# Designing a minibinder for SecB

The target is the protein-export protein SecB from Thalassospira.

Target sequence: MADENTTGAEGAAEQQQQPAANPITIHTQYIKDLSFENPNAPESVALQQQPKINIDVDVEARTTQDQKLHEVTIKINVKADVADKVAFIAELQYGAVVTLNVSDEHRLPVLMIEVPRLLFPYVRKIIADLTADGGFPPLMMQQIDFADLFRKKFAKKMEGQPAGNA

Starting binder: GIQYSLDSKGTLYVRDIDGGDSPPYAINLDKVDPDDFYAMLSELHAAESSEEFERIMDEFMAKLQ

Structure prediction before any mutation:
């Protein structure tokens, strides 16, 4: 009994193709690098003063194998100081491999804005857990406006805004 | 492939992953016309060699002078 002959008569009743439901597919996520330093312990942990926090955020994107996969990495560097001494230093590089189903003109904005936005809750949790394990109050990072980081004029251009008020 | 890196100061670094130890091109996004940037990206995404990558980037950087 040979029933492997699949008929090609798929229901073509829908004239308009549905747009792709997943313009971004995240295949895997991972910590690429993680470090925590508390060089002035135990004194740093006993301080009652609120530390001065400096946070630097970088976003990196690159194409991996076949130019069909992209890796997006959020790089976080945190330095906390009290009275001109280091309280702690935390570093995180958090990566994800993604596939995009978007037009070519949207590829870079999606990689630099939308993908990092999707990854940020994990980054926030890792940093909070890391600093808490380090003996400090958990550092709860505020929302990052990745569109602003990529410069709103490029985002406005993608929306078709005129450059007349430049 | 191509690697893009955006720092918190608004500098976009563009590097050809296949181009060895060449330093990345640094672009200050505050000083770039969006139309010129998009046009450069379209050419860059179609580039098929490190030489083509370098030519496109060199021409773009020269426009920023």
């Amino acid at each position: 009994m040979a029933d492997e002959n699949t008929t090609g008569a798929e229901g073509a009743a829908e004239q308009q193709q549905q747009p792709a439901a997943n313009p971004i597919t995240i295949h895997t996520q991972y910590i690429k690098d993680l470090s925590f330093e508390n060089p002035n312990a135990p004194e740093s942990v006993a301080l009652q003063q609120q530390p001065k926090i400096n946070i630097d955020v970088d976003v990196e994107a690159r194409t991996t194998q076949d130019q069909k996969l992209h890796e997006v990495t959020i790089k976080i560097n945190v330095k906390a100081d009290v009275a001109d001494k280091v309280a702690f230093i935390a570093e995180l590089q958090y990566g994800a491999v993604v596939t995009l189903n978007v037009s070519d003109e949207h590829r870079l904005p999606v990689l630099m804005i939308e993908v990092p936005r999707l990854l940020f809750p994990y980054v926030r949790k890792i940093i909070a857990d890391l600093t808490a394990d380090g003996g400090f109050p958990p550092l709860m990072m505020q929302q990052i406006d990745f569109a602003d980081l990529f410069r709103k004029k490029f985002a406005k251009k993608m929306e078709g805004q005129p450059a007349g008020n430049a | 492939g191509i690697q893009y890196s955006l720092d918190s100061k608004g500098t976009l670094y563009v590097r050809d992953i296949d181009g060895g130890d060449s330093p990345p091109y640094a672009i200050n996004l505050d000083k770039v016309d969006p139309d010129d940037f998009y046009a450069m990206l379209s050419e860059l995404h179609a580039a098929e060699s490190s030489e083509e990558f370098e030519r496109i980037m060199d021409e773009f950087m020269a426009k920023l002078q």

All structures and binding outcomes here are computed, not measured.

## Round 1

Does L6P impair binding? Yes, predicted binding falls sharply, and no reliable pose emerges. Leu6, in the binder's first strand, pairs its backbone with the target's Val59 and rests against Met112, Leu149 and Phe150. Proline lacks a backbone NH, so it probably disrupts the pairing.

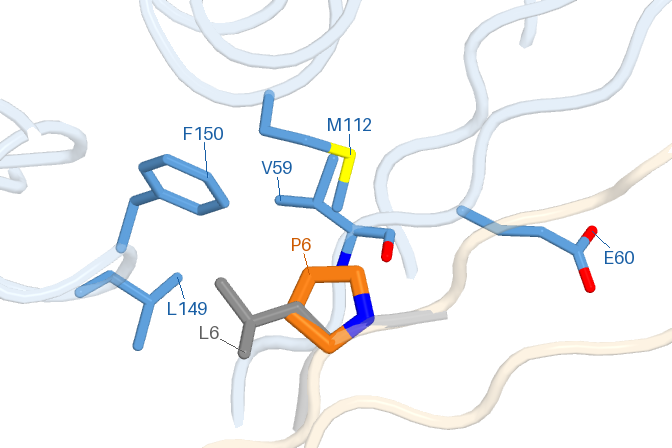
L6P overlaid on the parent pose near target Val59 and Phe150, with the old side chain gray, the new orange and target residues blue. Only one of the repeated predictions is pictured each time, with dashes for its possible hydrogen bonds; the description keeps to bonds found in a majority of the models.

## Round 2

Does D35W make the binder bind better? No, it is predicted to bind far worse, with no dependable pose. Asp35, in the binder's first helix, forms a salt bridge with the target's Lys157. Tryptophan removes the charge and adds bulk, and either could matter.

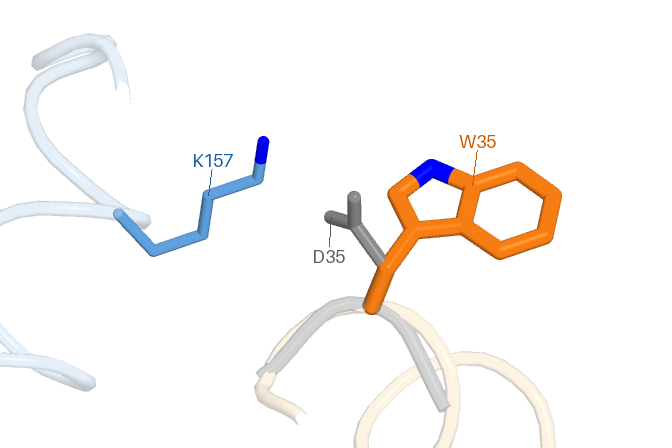
D35W overlaid on the parent pose beside target Lys157.

## Round 3

Is the S5R variant predicted to bind more strongly? Yes. The binder's Ser5 only rests against the target's Glu60. Arginine keeps that contact and adds a salt bridge to Asp58, so a long, positive side chain appears to suit this acidic strand. S5R joins the parent sequence.

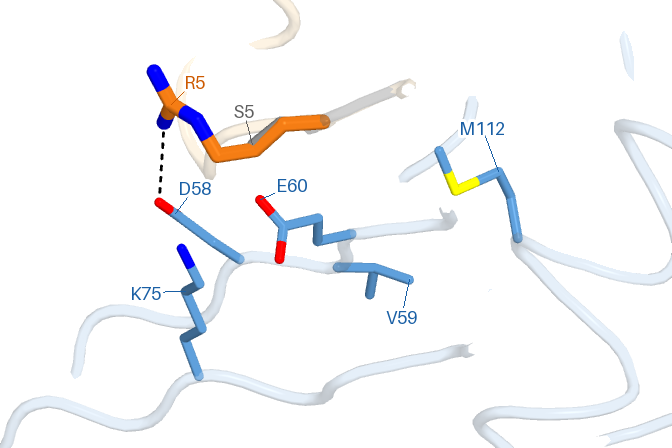
S5R with target Asp58 and Glu60.

## Round 4

Would Y4K with L6G bind more weakly than the parent sequence, or more strongly? Far more weakly, by prediction, and the pose is uncertain. The binder's Tyr4 pairs with the target's Ala61 backbone and covers Leu108. Lysine brings charge to that nonpolar surface, while glycine removes Leu6's side chain. Either could be responsible.

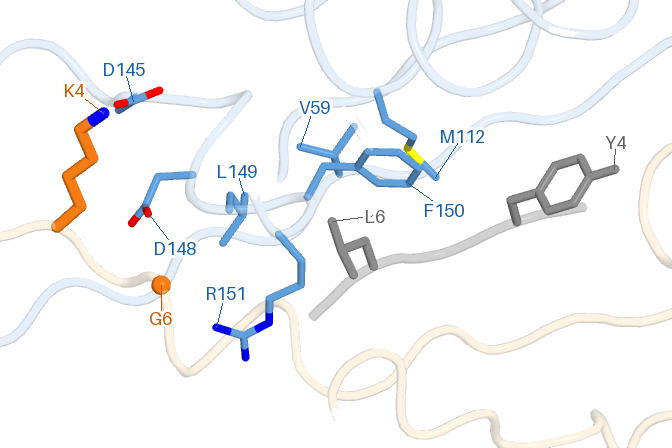
Y4K and L6G overlaid on the parent pose near target Val59, Met112 and Phe150.

## Round 5

Is binding enhanced by R5K with K9E? No, the models show it greatly diminished. The binder's Lys5 still bridges to the target's Asp58, and Glu9, in a loop, keeps the backbone hydrogen bond to Arg151. These preserved contacts leave the drop unexplained.

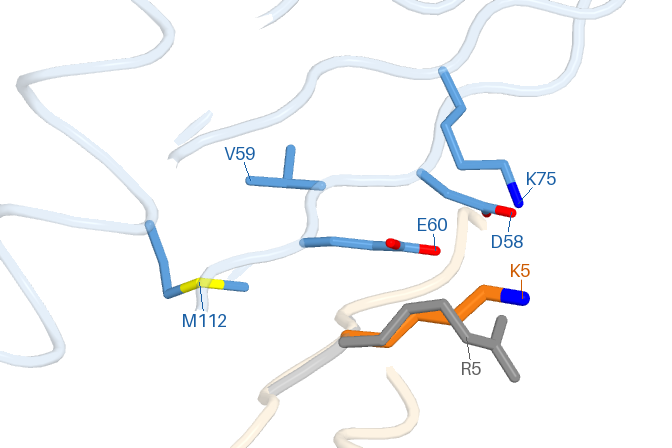
R5K with target Asp58 and Glu60.

## Round 6

Is there any benefit from V32A with P34V? Yes, a predicted benefit. The binder's Ala32, in a loop, gives up contact with the target's Phe154 but keeps a backbone hydrogen bond to Lys153. In the binder's helix, Val34 touches Lys153 and Phe154 as proline does, and also Lys157, while His45 gains a hydrogen bond to the target's Asp104. The helix may sit better, though neither mutation is tested alone. Both are kept.

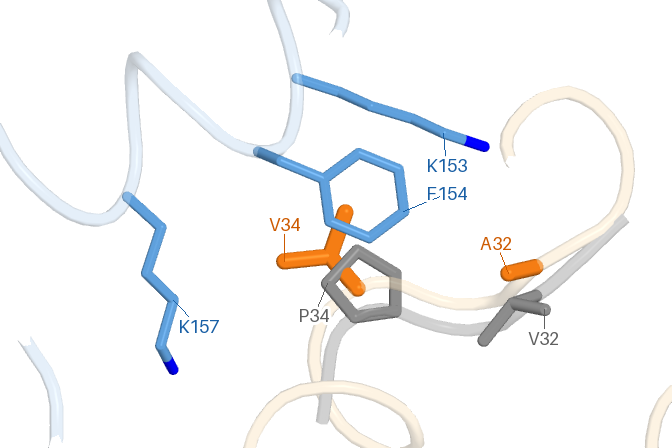
P34V and V32A with target Lys153, Phe154 and Lys157.

## Round 7

Does G10I with H45Y impair binding? Yes, severely in the prediction, which finds no convincing pose. The binder's His45 hydrogen-bonds to the target's Asp104 and Arg107, where tyrosine may be too long. Gly10 only grazes the target's Arg151, but isoleucine could strain the binder's second strand.

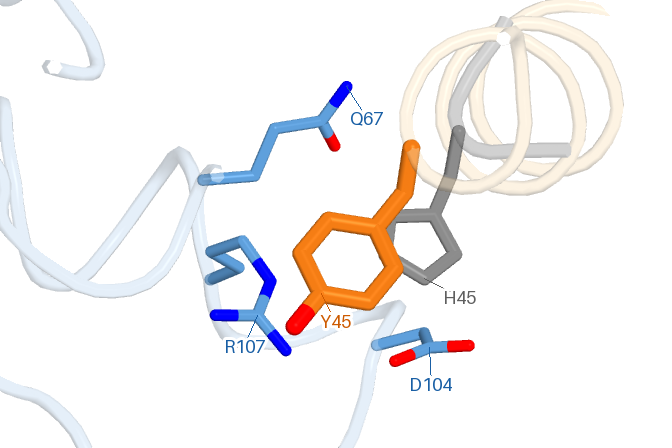
H45Y with target Asp104 and Arg107.

## Round 8

Do Y4Q and L12E improve binding? No, computed binding is much worse and the pose is unresolved. The binder's Tyr4 covers the target's Leu108 and Met112, which Leu12 brushes from the second strand. Polar replacements probably suit this hydrophobic patch poorly.

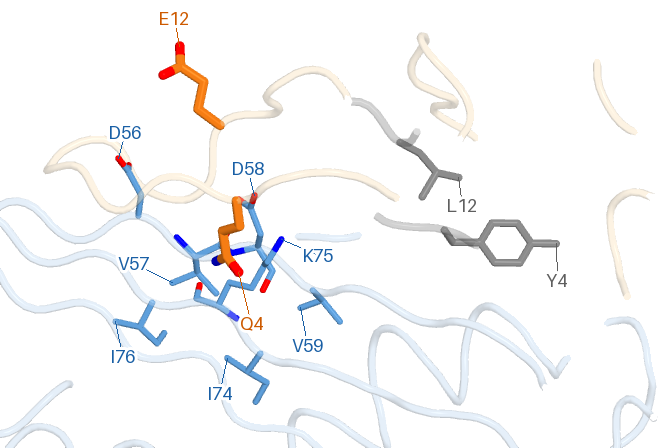
Y4Q and L12E overlaid on the parent pose, with target Asp56, Val57, Asp58 and Val59.

## Round 9

Is the variant with R5K and F37S predicted to bind more strongly? No, far more weakly, without a trustworthy pose. From the binder's helix, Phe37 meets the target's Leu108, Phe150 and Phe154, and serine would likely leave a cavity. However, R5K is also in round 5, so it may share the blame.

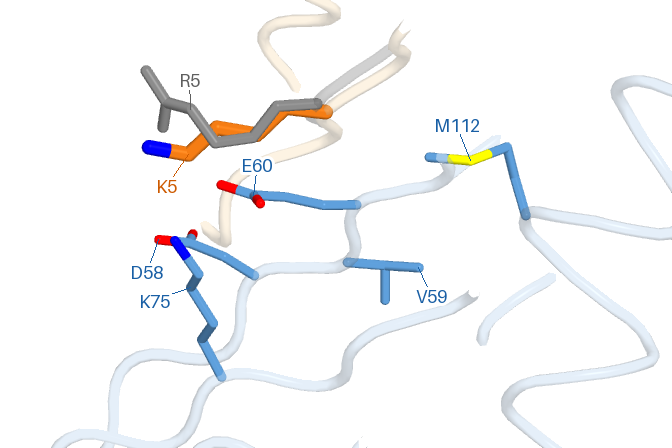
R5K with target Asp58 and Glu60.

## Round 10

Would L12A weaken or strengthen binding? Weaken it, the models suggest. Alanine loses Leu12's light contact with the target's Leu108 and Met112. The binder's Tyr4 also loses target Met112, its Leu29 loses target Phe150, and its His45 loses the hydrogen bond to target Asp104. Leu12 therefore seems to brace other interface residues.

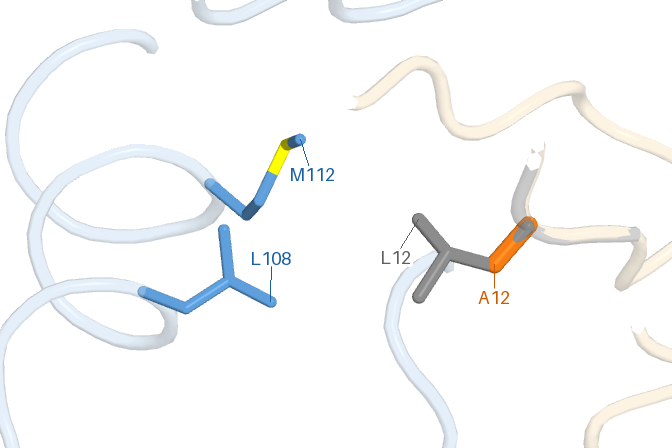
L12A with target Leu108 and Met112.

## Round 11

Is binding enhanced by Y38L? No, it is predicted to be greatly diminished, with no settled pose. Tyr38, in the binder's helix, lies against the target's Pro109, Phe154 and Lys157 and hydrogen-bonds to the Phe154 backbone. Leucine has neither ring nor hydroxyl, and the loss of either could matter.

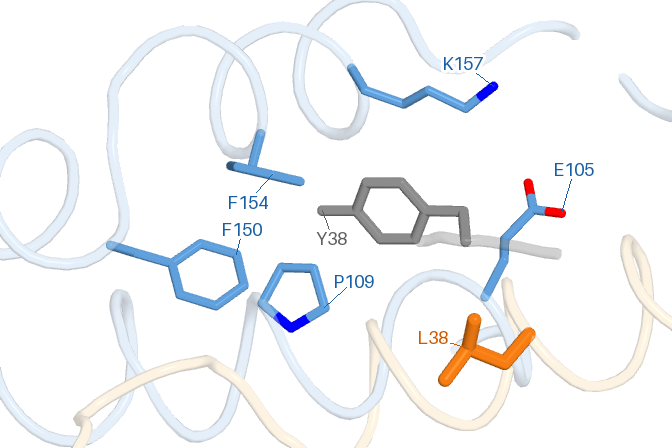
Y38L overlaid on the parent pose near target Pro109, Phe154 and Lys157.

## Round 12

Does Y4F with L6I offer any benefit? None; the pair is a predicted liability. Both keep their backbone pairing, and the binder's Ile6 adds side-chain contact with the target's Val59 and Met112. But the binder's Phe4 loses Met112, and its His45 leaves the target's Asp104. Even conservative swaps may shift the fit.

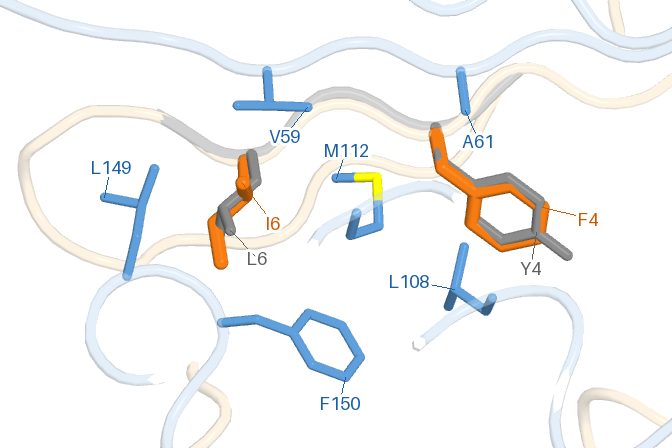
L6I and Y4F with target Val59, Ala61, Leu108 and Met112.

## Round 13

Does L12R with L29F impair binding? Yes, predicted binding drops steeply and no credible pose remains. The binder's Leu29, in a loop, nestles against the target's Phe150, Arg151 and Phe154, where phenylalanine may be too large. Arginine at binder position 12 could also put charge beside the target's Leu108 and Met112.

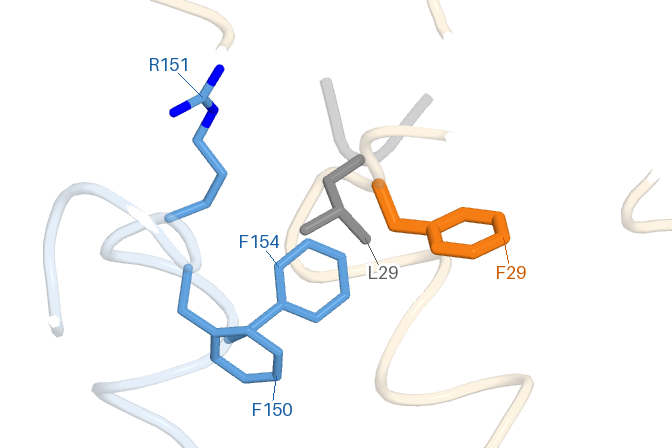
L29F overlaid on the parent pose near target Phe150, Arg151 and Phe154.

## Round 14

Do Q3F and I17L make the binder bind better? Yes, predicted binding goes up. On the binder's first strand, Phe3 still rests on the target's Glu60 but loses glutamine's hydrogen bond there and its contact with Arg62. The binder's Leu17, in a loop, merely skims the target's Arg62, which isoleucine lies against. These contacts do not explain the gain. Both mutations join the parent sequence.

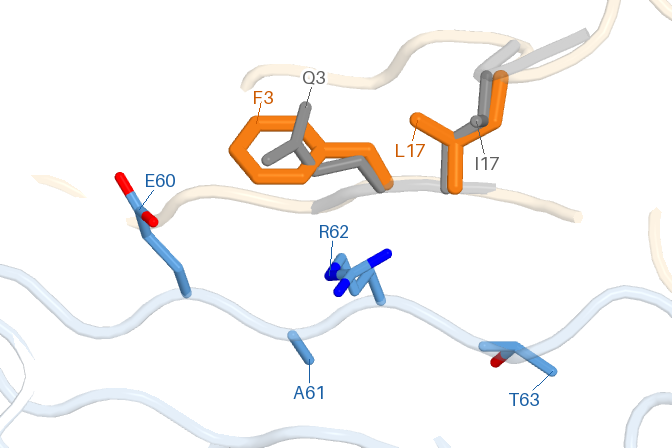
Q3F and I17L with target Glu60, Arg62 and Thr63.

## Round 15

Is the variant with F3E and V34M predicted to bind more strongly? No, more weakly. The binder's Glu3 gains a salt bridge to the target's Arg62 but sits close to the like-charged Glu60. The binder's Met34 loses contact with the target's Lys153, and its Asp30 loses a backbone hydrogen bond there. Repulsion or a poorer fit could outweigh the new bridge.

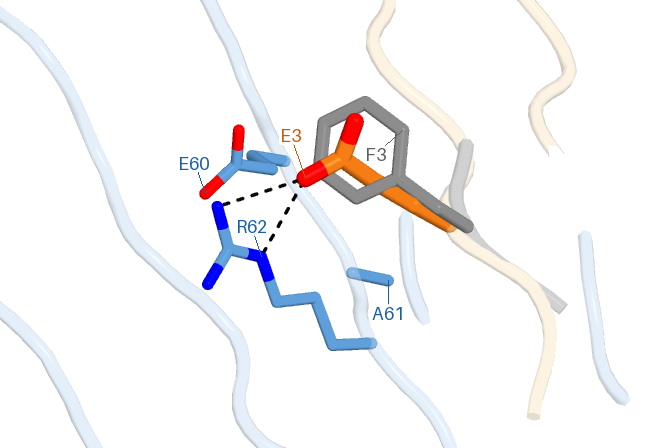
F3E with target Glu60 and Arg62.

## Round 16

Would D30R with A32Y bind more weakly or more strongly? More weakly, according to the models. The binder's Arg30 keeps a backbone hydrogen bond with the target's Lys153 but loses aspartate's salt bridge to Arg151, and Tyr32 loses its own bond to Lys153. The binder's Lys9 and Leu29 also let go of Arg151, suggesting that the loop shifts on this basic surface.

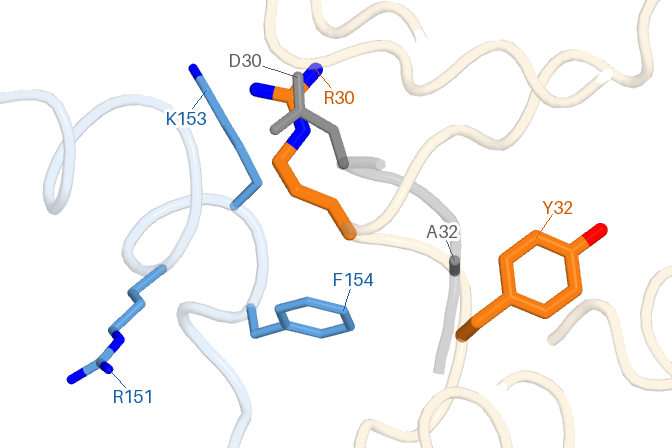
D30R and A32Y with target Arg151, Lys153 and Phe154.

## Round 17

Is binding enhanced by R5V with D18E? No, computed binding is greatly diminished and the pose is doubtful. Valine cannot make the salt bridge from binder Arg5 to target Asp58. That is a plausible cause, since the binder's Asp18 hardly reaches the target's Gln65, but neither mutation is isolated.

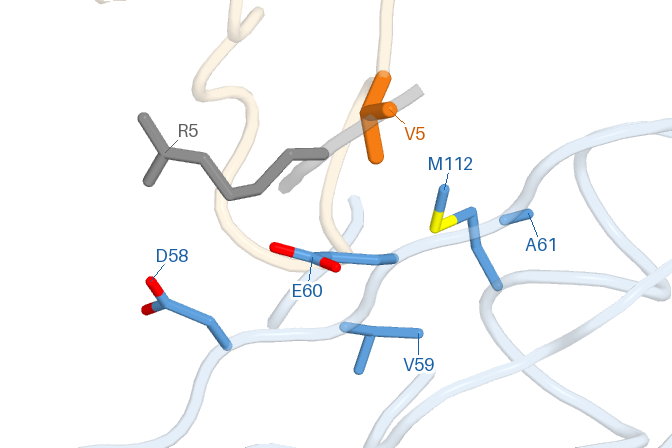
R5V overlaid on the parent pose near target Asp58 and Glu60.

## Round 18

Is there any benefit from D35S? No benefit and no harm are predicted, and the parent sequence stays. The binder's Ser35 loses the salt bridge to the target's Lys157 and makes no lasting contact. The bridge thus seems dispensable, which points to tryptophan's bulk or hydrophobicity as the problem in round 2.

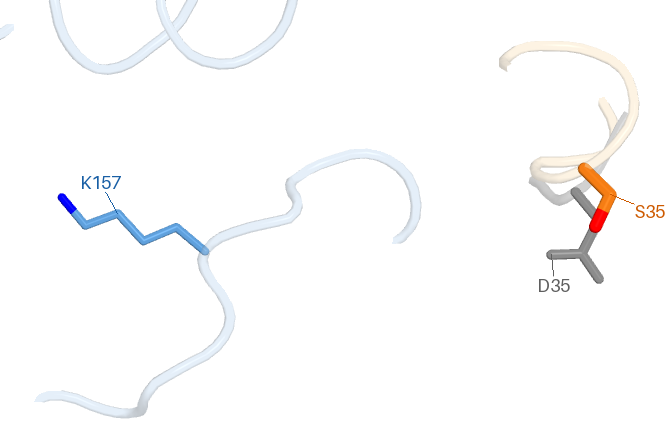
D35S beside target Lys157.

## Round 19

Does R5H with L6H impair binding? Yes, predicted binding is badly impaired. The binder's His5 hydrogen-bonds to the target's Asp58 and Glu60 but forms no salt bridge. Its His6 keeps leucine's contacts and adds a hydrogen bond to the target's Leu149 backbone. The new bonds may not repay the lost charge or the burial of a polar ring.

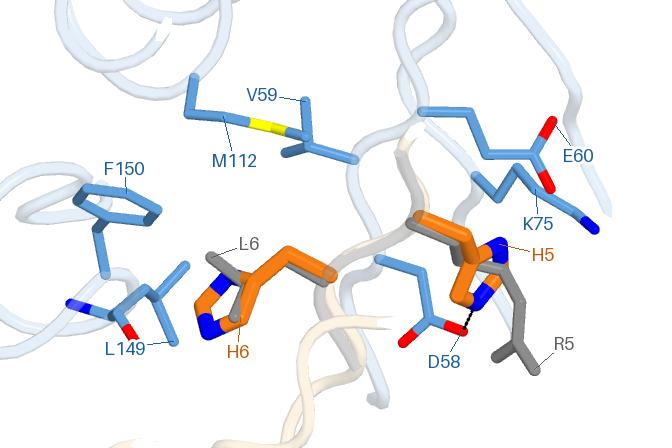
L6H and R5H with target Asp58, Glu60, Met112, Leu149 and Phe150.

## What SecB wants from a binder

The best design comes from round 14 and carries Q3F, S5R, V32A, P34V and I17L. It is predicted to bind far better than the starting binder.

Final binder: GIFYRLDSKGTLYVRDLDGGDSPPYAINLDKADVDDFYAMLSELHAAESSEEFERIMDEFMAKLQ

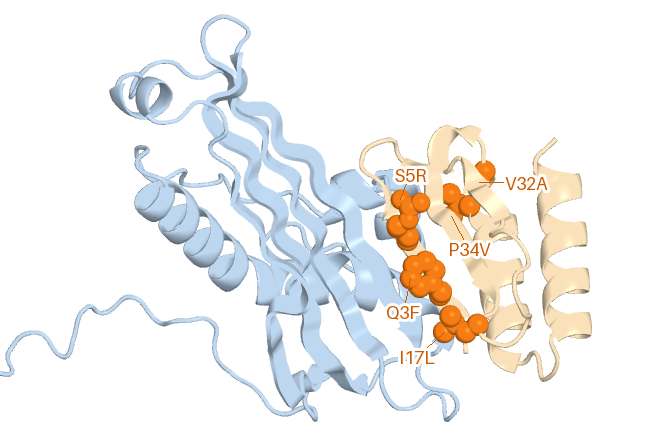
The final complex, with the target pale blue, the binder pale orange and side chains that differ from the start as orange spheres.

The predictions favor a binder strand whose positions 2, 4 and 6 pair with the target's Thr63, Ala61 and Val59 backbone. Arginine at binder position 5 suits the target's acidic Asp58 and Glu60.

They also favor close hydrophobic cover of the target's Leu108, Met112, Leu149, Phe150 and Phe154 by the binder's Tyr4, Leu6, Leu29, Phe37, Tyr38 and Leu41, with Leu12 in support. At the edges, the preferred design has binder Asp30 facing target Arg151, binder His45 facing target Asp104 and Arg107, and Phe3, Leu17, Ala32 and Val34 in the binder, although these are only ever changed in pairs.

The models disfavor proline in the pairing strand, trimming the binder's Leu12 or Tyr38, and tryptophan at position 35, where small polar residues are tolerated. The paired mutations also warn, less conclusively, against polar side chains on the hydrophobic patch and against replacing the binder's Arg5.